# Side-chain edits in a minibinder against a DUF4439 domain-containing protein

The target is a DUF4439 domain-containing protein from Propionibacteriales.

Target sequence: MTAGREALQRALAAEHAAVYGYGVVGGVLGEDSSLATTGYADHRGHRDRLIELIGADAVAAEPAYQLPFRVSNERQAERLGIEIEHRCAKVYAGVVSQTTGKHRMLAARSLAECAVRALDWGADPEPFPGLGD

Starting minibinder sequence: MMTKEEIKKYYKKLYKKIFENFAKLLEKLEKDEDDEKADRVVDLFFAFMEFMKSPGEVTEKKLDKLERPYDKFEKAEEKELEK

Co-folded model of the target and the binder:
């Protein structure tokens, strides 16, 4: 298993968690939230693309994930949205460092999209998303 | 003269625009299937992001320092698209 392939698997694991987390966000905010709806669709799309790239060894989703904090109201759901995008950005930054070509381009694009969605959820701009400590 | 709140809002808008434009550029390059060009554009973006990386609070002086590097980054991207 190459470092690049391991990085793609970590990104897939992060997308599985993101899809679960957006389910929670959507449940709290409802169908009228375009951020929740589009974020859910986008993460599912990235998940599916990573599965296709990785192939037969693609890591499976867990049945459920531990949330980092209670999520029962709009503010908490917005905070979870920020957390999801920050975690995904960090993982995609790792993929950029471990890959080239198409995989690197996919990861860089996904990182940029995560950064924008974090801002839309209300995060402050980070000078170098996914690579901050 | 800008207030702290105006500086923060402007920086957030600039930051979002930069990342959105980068993501759109990569989407176009995906259609071209030119991996070397894609790698060079990603390198340009991360070099620009490293330049944006500065300790401390965003100030009006920091915003002024971003205009020339951002213009340079955009022109380099345009040049890569012309190859």
């Amino acid at each position: 298993m190459t470092a690049g392939r391991e990085a793609l698997q970590r990104a897939l694991a992060a997308e599985h968690a993101a899809v679960y987390g957006y389910g929670v966000v959507g449940g709290v905010l409802g169908e009228d939230s375009s951020l929740a709806t589009t974020g859910y669709a986008d993460h599912r799309g990235h998940r599916d693309r990573l599965i296709e790239l990785i192939g037969a060894d693609a890591v499976a989703a867990e049945p459920a994930y531990q949330l980092p904090f209670r999520v029962s109201n709009e503010r908490q759901a917005e905070r979870l949205g920020i957390e999801i995008e920050h975690r995904c950005a960090k993982v995609y930054a790792g993929v950029v460092s471990q890959t080239t070509g198409k995989h690197r381009m996919l990861a860089a694009r996904s990182l940029a999209e995560c950064a924008v969605r974090a801002l839309d959820w209300g995060a402050d701009p980070e000078p170098f998303p996914g690579l901050g400590d | 003269m800008m207030t702290k709140e105006e500086i923060k809002k402007y920086y957030k808008k600039l930051y979002k625009k930069i990342f959105e434009n980068f993501a759109k550029l990569l989407e176009k390059l995906e259609k071209d299937e030119d991996d070397e060009k894609a790698d060079r554009v990603v390198d340009l973006f991360f070099a620009f992001m490293e330049f944006m990386k500065s300790p401390g609070e965003v100030t009006e002086k920091k915003l002024d320092k971003l205009e020339r590097p951002y213009d340079k980054f955009e022109k380099a991207e345009e040049k890569e698209l012309e190859k």

All structures are computer models, and the binding effects are predicted from their interfaces, not measured.

## Phe22Leu

By the predictions, Phe22Leu appears to compromise binding. In the binder's first helix, Phe22 lies against Ala108 and Ala112 on a target helix, whereas leucine only grazes Ala112. Alanines leave a shallow surface that a broad ring can cover, and the shorter leucine probably lacks the reach. Phe22 stays.

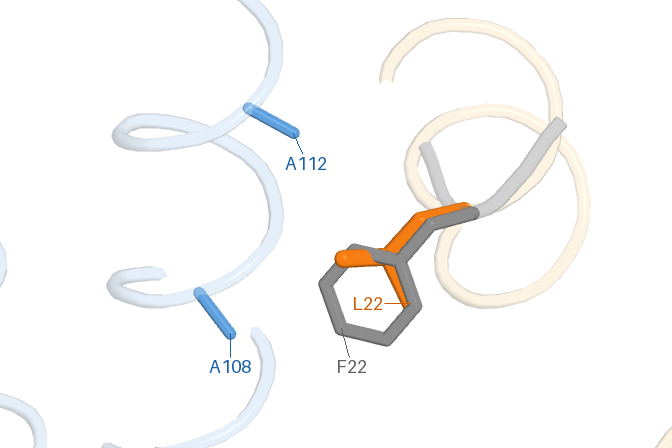
Phe22Leu beside target Ala108 and Ala112, with the old side chain in gray, the new one in orange and target residues in blue. Throughout, dashed lines are the polar contacts of just the one model drawn; the discussion ignores those that don't recur across predictions.

## Asp35Glu

For Asp35Glu, the predicted binding verdict is neutral. Asp35, in the binder's second helix, touches Gly101 in a target loop. Glutamate keeps the negative charge and that contact, and its extra length also reaches target Lys102, though without a salt bridge. The parent sequence, meaning the best design so far, keeps Asp35.

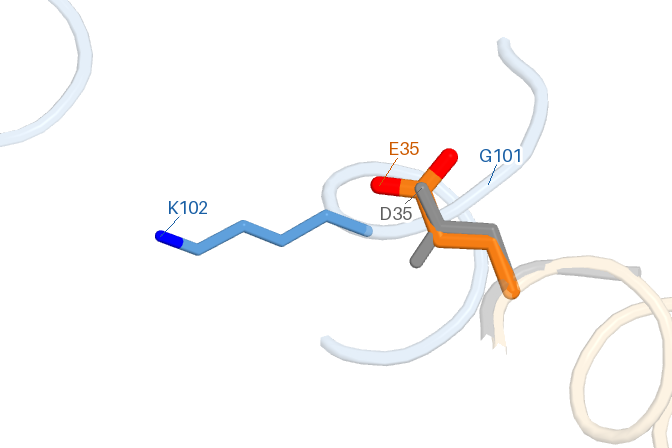
Asp35Glu with target Gly101 and Lys102.

## Asp43Gln

When it comes to Asp43Gln, predicted binding gets worse. Asp43, in the binder's second helix, forms a salt bridge with target Arg104, while the uncharged glutamine finds no lasting partner. Binder Asp35 and Asp39 also lose their contacts with target Gly101, and binder Lys12 loses its hydrogen bond to the backbone of target Leu119. The charge pair may therefore help seat the binder as a whole, and Asp43 is retained.

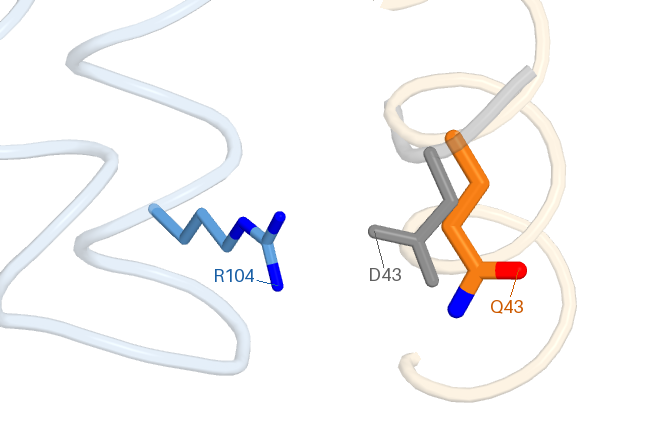
Asp43Gln with target Arg104.

## Phe19His

With Phe19His, modelled binding comes out stronger than for the parent sequence. Phe19, in the binder's first helix, contacts target Ala112, Ala115 and Pro129. Histidine keeps the alanine contacts but gives up the proline, and binder Phe46 gains a contact with target Leu111. The smaller, more polar ring may let neighboring side chains settle differently, although the contacts do not establish this. His19 enters the parent sequence.

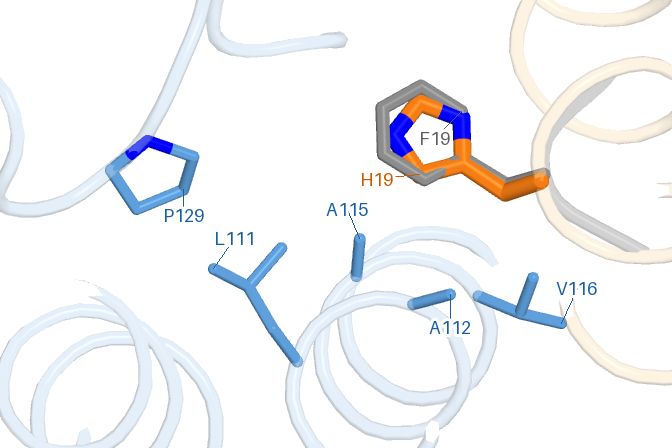
Phe19His with target Leu111, Ala112, Ala115, Val116 and Pro129.

## Lys16Arg

With Lys16Arg, the binder is predicted to bind about as tightly as the parent sequence. Lys16, in the first helix, rests against target Val116 and Leu119 and forms a salt bridge with Asp120. Arginine keeps the bridge and the Leu119 contact but leaves Val116. Elsewhere, binder Tyr15 gains target Ala115 and Pro127, and binder Met49 also reaches Pro127. Either long, positive side chain seems to suit Asp120, and Lys16 stays.

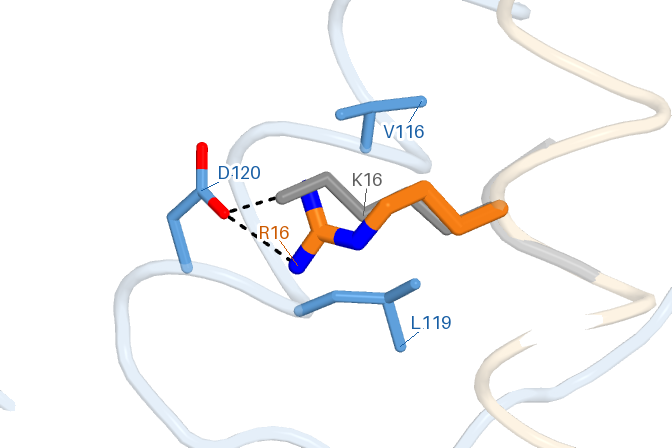
Lys16Arg with target Val116, Leu119 and Asp120.

## Leu29Phe

In the models, Leu29Phe appears to compromise binding severely. Leu29, in the binder's first helix, only brushes target Met105, and phenylalanine makes no stable target contact. Binder His19 gains target Val116, while binder Lys16 loses target Leu119. These small shifts do not explain so large a drop, though the bulkier ring may disturb the binder's own packing. Leu29 is kept.

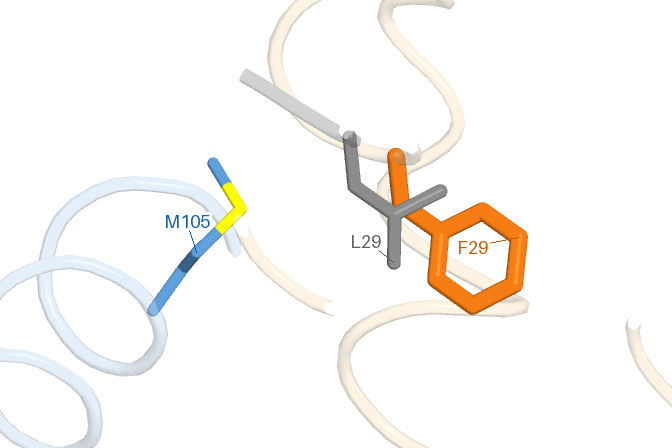
Leu29Phe with target Met105.

## Asp35Ser

Looking at Asp35Ser, the predicted binding verdict is unfavorable. Serine touches target Gly101 as aspartate does, but the salt bridge between binder Glu27 and target Arg109 disappears. Since glutamate is tolerated here and serine is not, negative charge near target Lys102 may matter even without a direct ion pair. Asp35 remains.

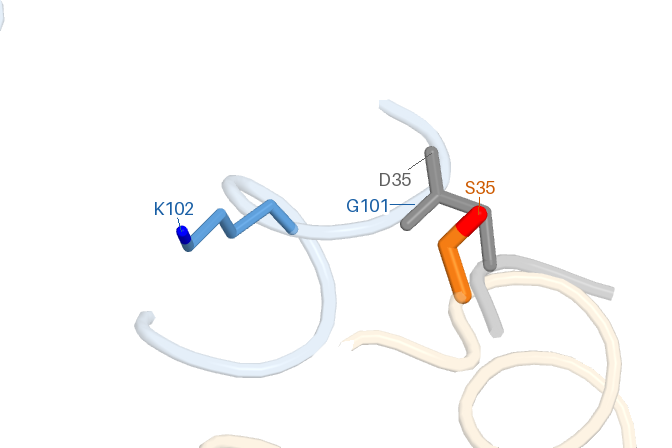
Asp35Ser with target Gly101 and Lys102.

## Glu20Pro

As for Glu20Pro, predicted binding gets far worse. Glu20 lies against target Val116 from within the binder's first helix. The proline variant cannot be placed reliably on the target, so its contacts are unknown. Proline lacks the amide hydrogen needed for helical hydrogen bonding and probably distorts a helix that carries much of the interface. The parent sequence keeps Glu20.

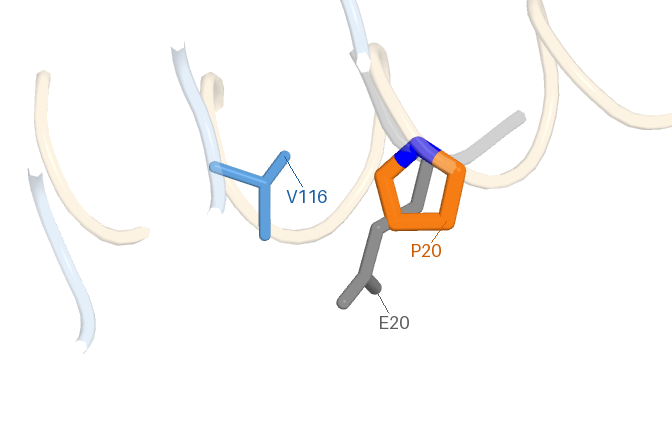
Glu20Pro with target Val116.

## Phe46Leu

With Phe46Leu, computed binding comes out weaker than for the parent sequence. From the binder's second helix, Phe46 spans a hydrophobic patch formed by target Val96, Leu111 and Leu131. Leucine loses these partners and meets target Phe128 instead. The patch seems to need the size and reach of the ring as well as its nonpolar character, and Phe46 stays.

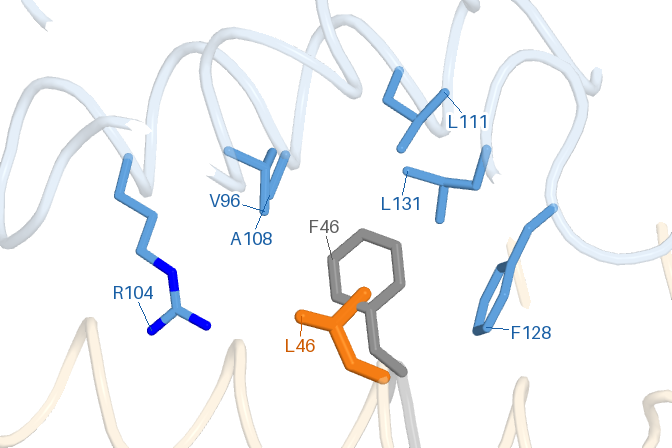
Phe46Leu with target Val96, Arg104, Ala108, Leu111, Phe128 and Leu131.

## Tyr15Phe

With Tyr15Phe, the binder is expected to hold the target about as tightly as before. Tyr15, in the first helix, sits against target Leu119 and the loop residues Pro125 and Glu126, and hydrogen-bonds to the Glu126 backbone. Phenylalanine lacks the hydroxyl and loses that bond but keeps the packing. The hydrogen bond thus seems to add little, perhaps because water can replace it. The edit is not carried forward.

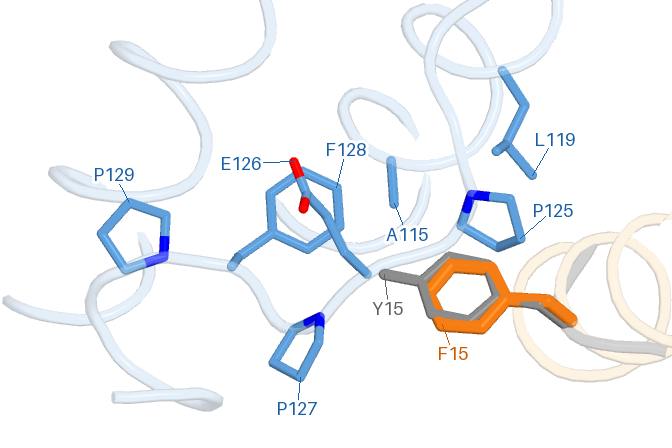
Tyr15Phe with target Ala115, Leu119, Pro125, Glu126, Pro127, Phe128 and Pro129.

## Glu30Asp

According to the predictions, Glu30Asp appears to weaken binding. Glu30, in the binder's first helix, forms salt bridges with target Arg49 and Arg109 and touches Met105. Aspartate keeps the Met105 contact but exchanges the arginines for target Lys102. The charge is unchanged, so the shorter reach is the likely cause, and the new pairing apparently does not compensate. Glu30 is retained.

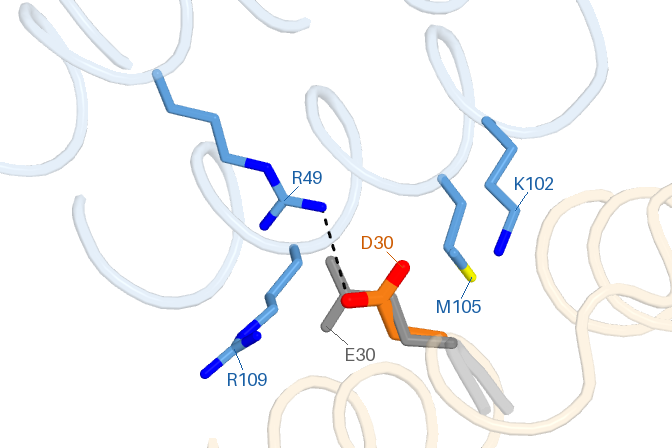
Glu30Asp with target Arg49, Lys102, Met105 and Arg109.

## Phe22Met

For Phe22Met, the modelled binding verdict is unfavorable. Methionine makes no persistent contact where Phe22 covers target Ala108 and Ala112, although binder Tyr15 gains target Ala115. Taken with the leucine variant, this suggests that a flat, rigid ring fits the alanine surface better than a branched or flexible chain. Phe22 again stays.

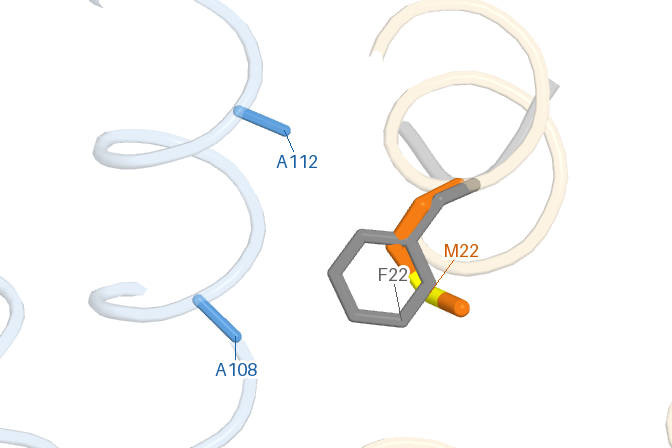
Phe22Met with target Ala108 and Ala112.

## Glu50Ala

When it comes to Glu50Ala, predicted binding declines. Glu50, in the binder's second helix, has no regular partner on the target, and alanine makes only a glancing contact with target Phe128. No lost interface contact accounts for the result. Glutamate may instead contribute through longer-range electrostatics or interactions within the binder, and it is kept.

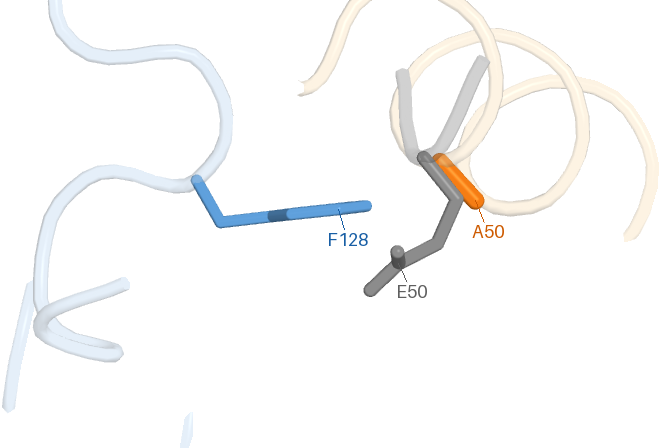
Glu50Ala with target Phe128.

## Glu50Phe

With Glu50Phe, predicted binding comes out weaker than for the parent sequence. Like glutamate, the ring makes no sustained target contact, and the backbone of binder Asp39 loses its hydrogen bond to target Arg104. Small and large nonpolar replacements both fare worse, which points tentatively to the loss of charge or polarity. Glu50 remains.

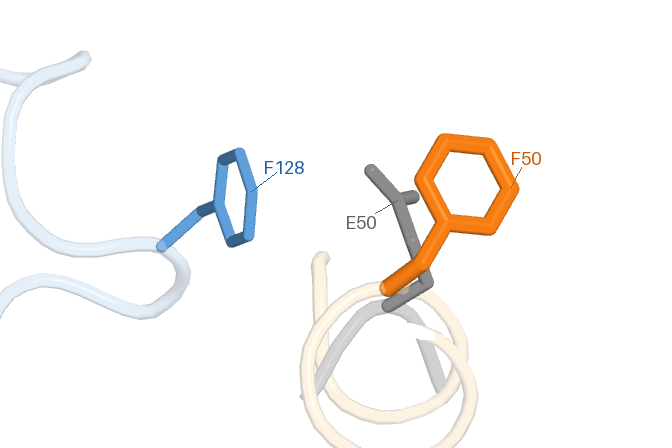
Glu50Phe with target Phe128.

## Tyr15Leu

With Tyr15Leu, the binder is predicted to bind the target more tightly. Leucine gives up the tyrosine's contact with target Leu119 and its hydrogen bond to the Glu126 backbone, but lies along Pro125, Glu126 and now Pro127. Binder Lys8 gains target Pro125, and binder Met49 and Met52 gain Pro127. In exchange, binder Lys16 loses target Leu119, and binder Glu30 loses its salt bridge with target Arg49.

Because removing only the hydroxyl is neutral, the gain probably comes from replacing the ring with a smaller side chain, which may let both binder helices approach the proline-rich loop. Leu15 joins His19 in the parent sequence.

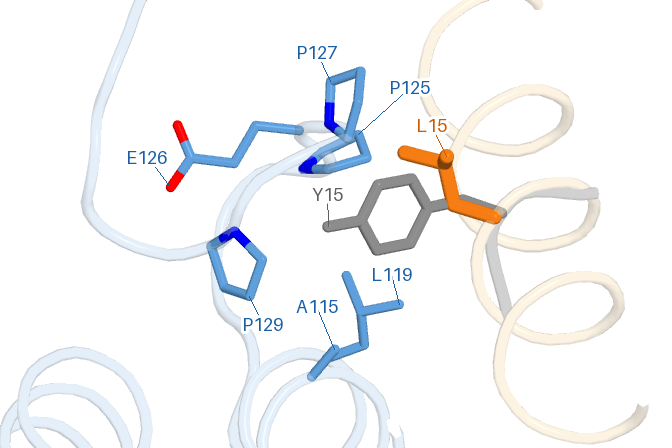
Tyr15Leu with target Ala115, Leu119, Pro125, Glu126, Pro127 and Pro129.

## His19Phe

In the models, His19Phe appears to be neutral for binding. Restoring phenylalanine keeps the contacts with target Ala112 and Ala115 and recovers Pro129, while binder Phe22 loses target Ala112. The advantage of histidine seen alongside Tyr15 is not evident alongside Leu15, so the two edits may relieve the same crowding. His19 stays.

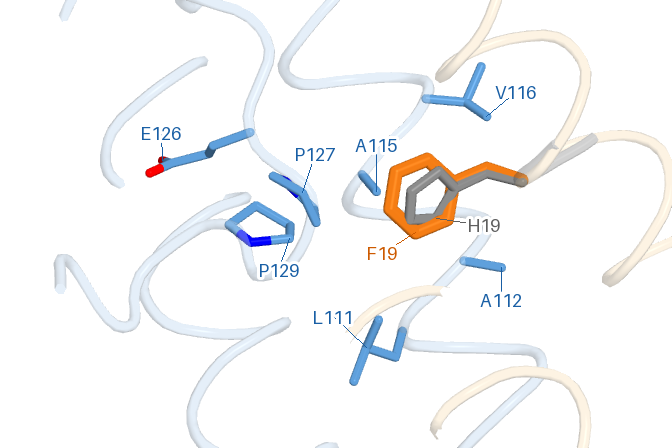
His19Phe with target Leu111, Ala112, Ala115, Val116, Glu126, Pro127 and Pro129.

## Final design and interface preferences

The best design overall is Tyr15Leu + Phe19His. Its predicted binding is far better than that of the starting design, and its interface is modelled with confidence.

Final sequence: MMTKEEIKKYYKKLLKKIHENFAKLLEKLEKDEDDEKADRVVDLFFAFMEFMKSPGEVTEKKLDKLERPYDKFEKAEEKELEK

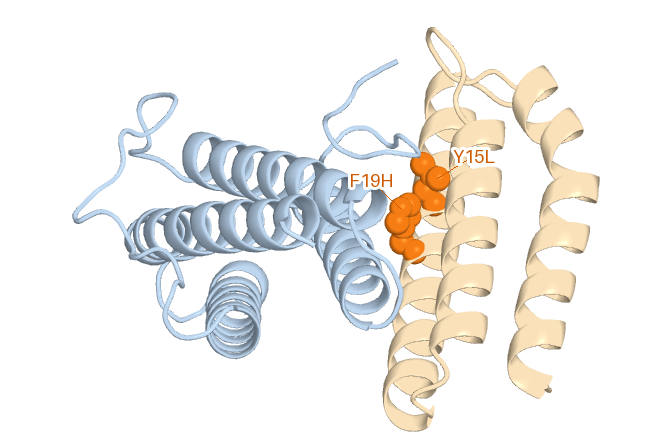
The final complex, with the target in pale blue, the binder in pale orange and the side chains that differ from the start as orange spheres.

The predictions favor a binder with large aromatic side chains at position 22, over target Ala108 and Ala112, and at position 46, against target Val96 and Leu111. At binder position 15, beside the target loop from Pro125 to Pro127, they favor leucine over tyrosine or phenylalanine. With that leucine present, histidine and phenylalanine serve about equally at position 19, over target Ala112 and Ala115.

Around these contacts, the predictions favor complementary charge. Binder Asp43 pairs with target Arg104, and position 30 prefers the longer glutamate, which reaches target Arg109. Binder position 35 accepts either acidic residue near target Gly101 and Lys102, and position 16 accepts lysine or arginine opposite target Asp120. Binder Lys8, Glu27 and Asp39 also form modelled salt bridges, with target Asp124, Arg109 and Arg104 respectively, but are not varied here.

The predictions weigh most heavily against proline at binder position 20, within the first helix, and phenylalanine in place of Leu29. They also disfavor aliphatic replacements for Phe22 or Phe46, uncharged replacements for Asp35 or Asp43, and nonpolar replacements for Glu50, even though that glutamate has no stable contact with the target.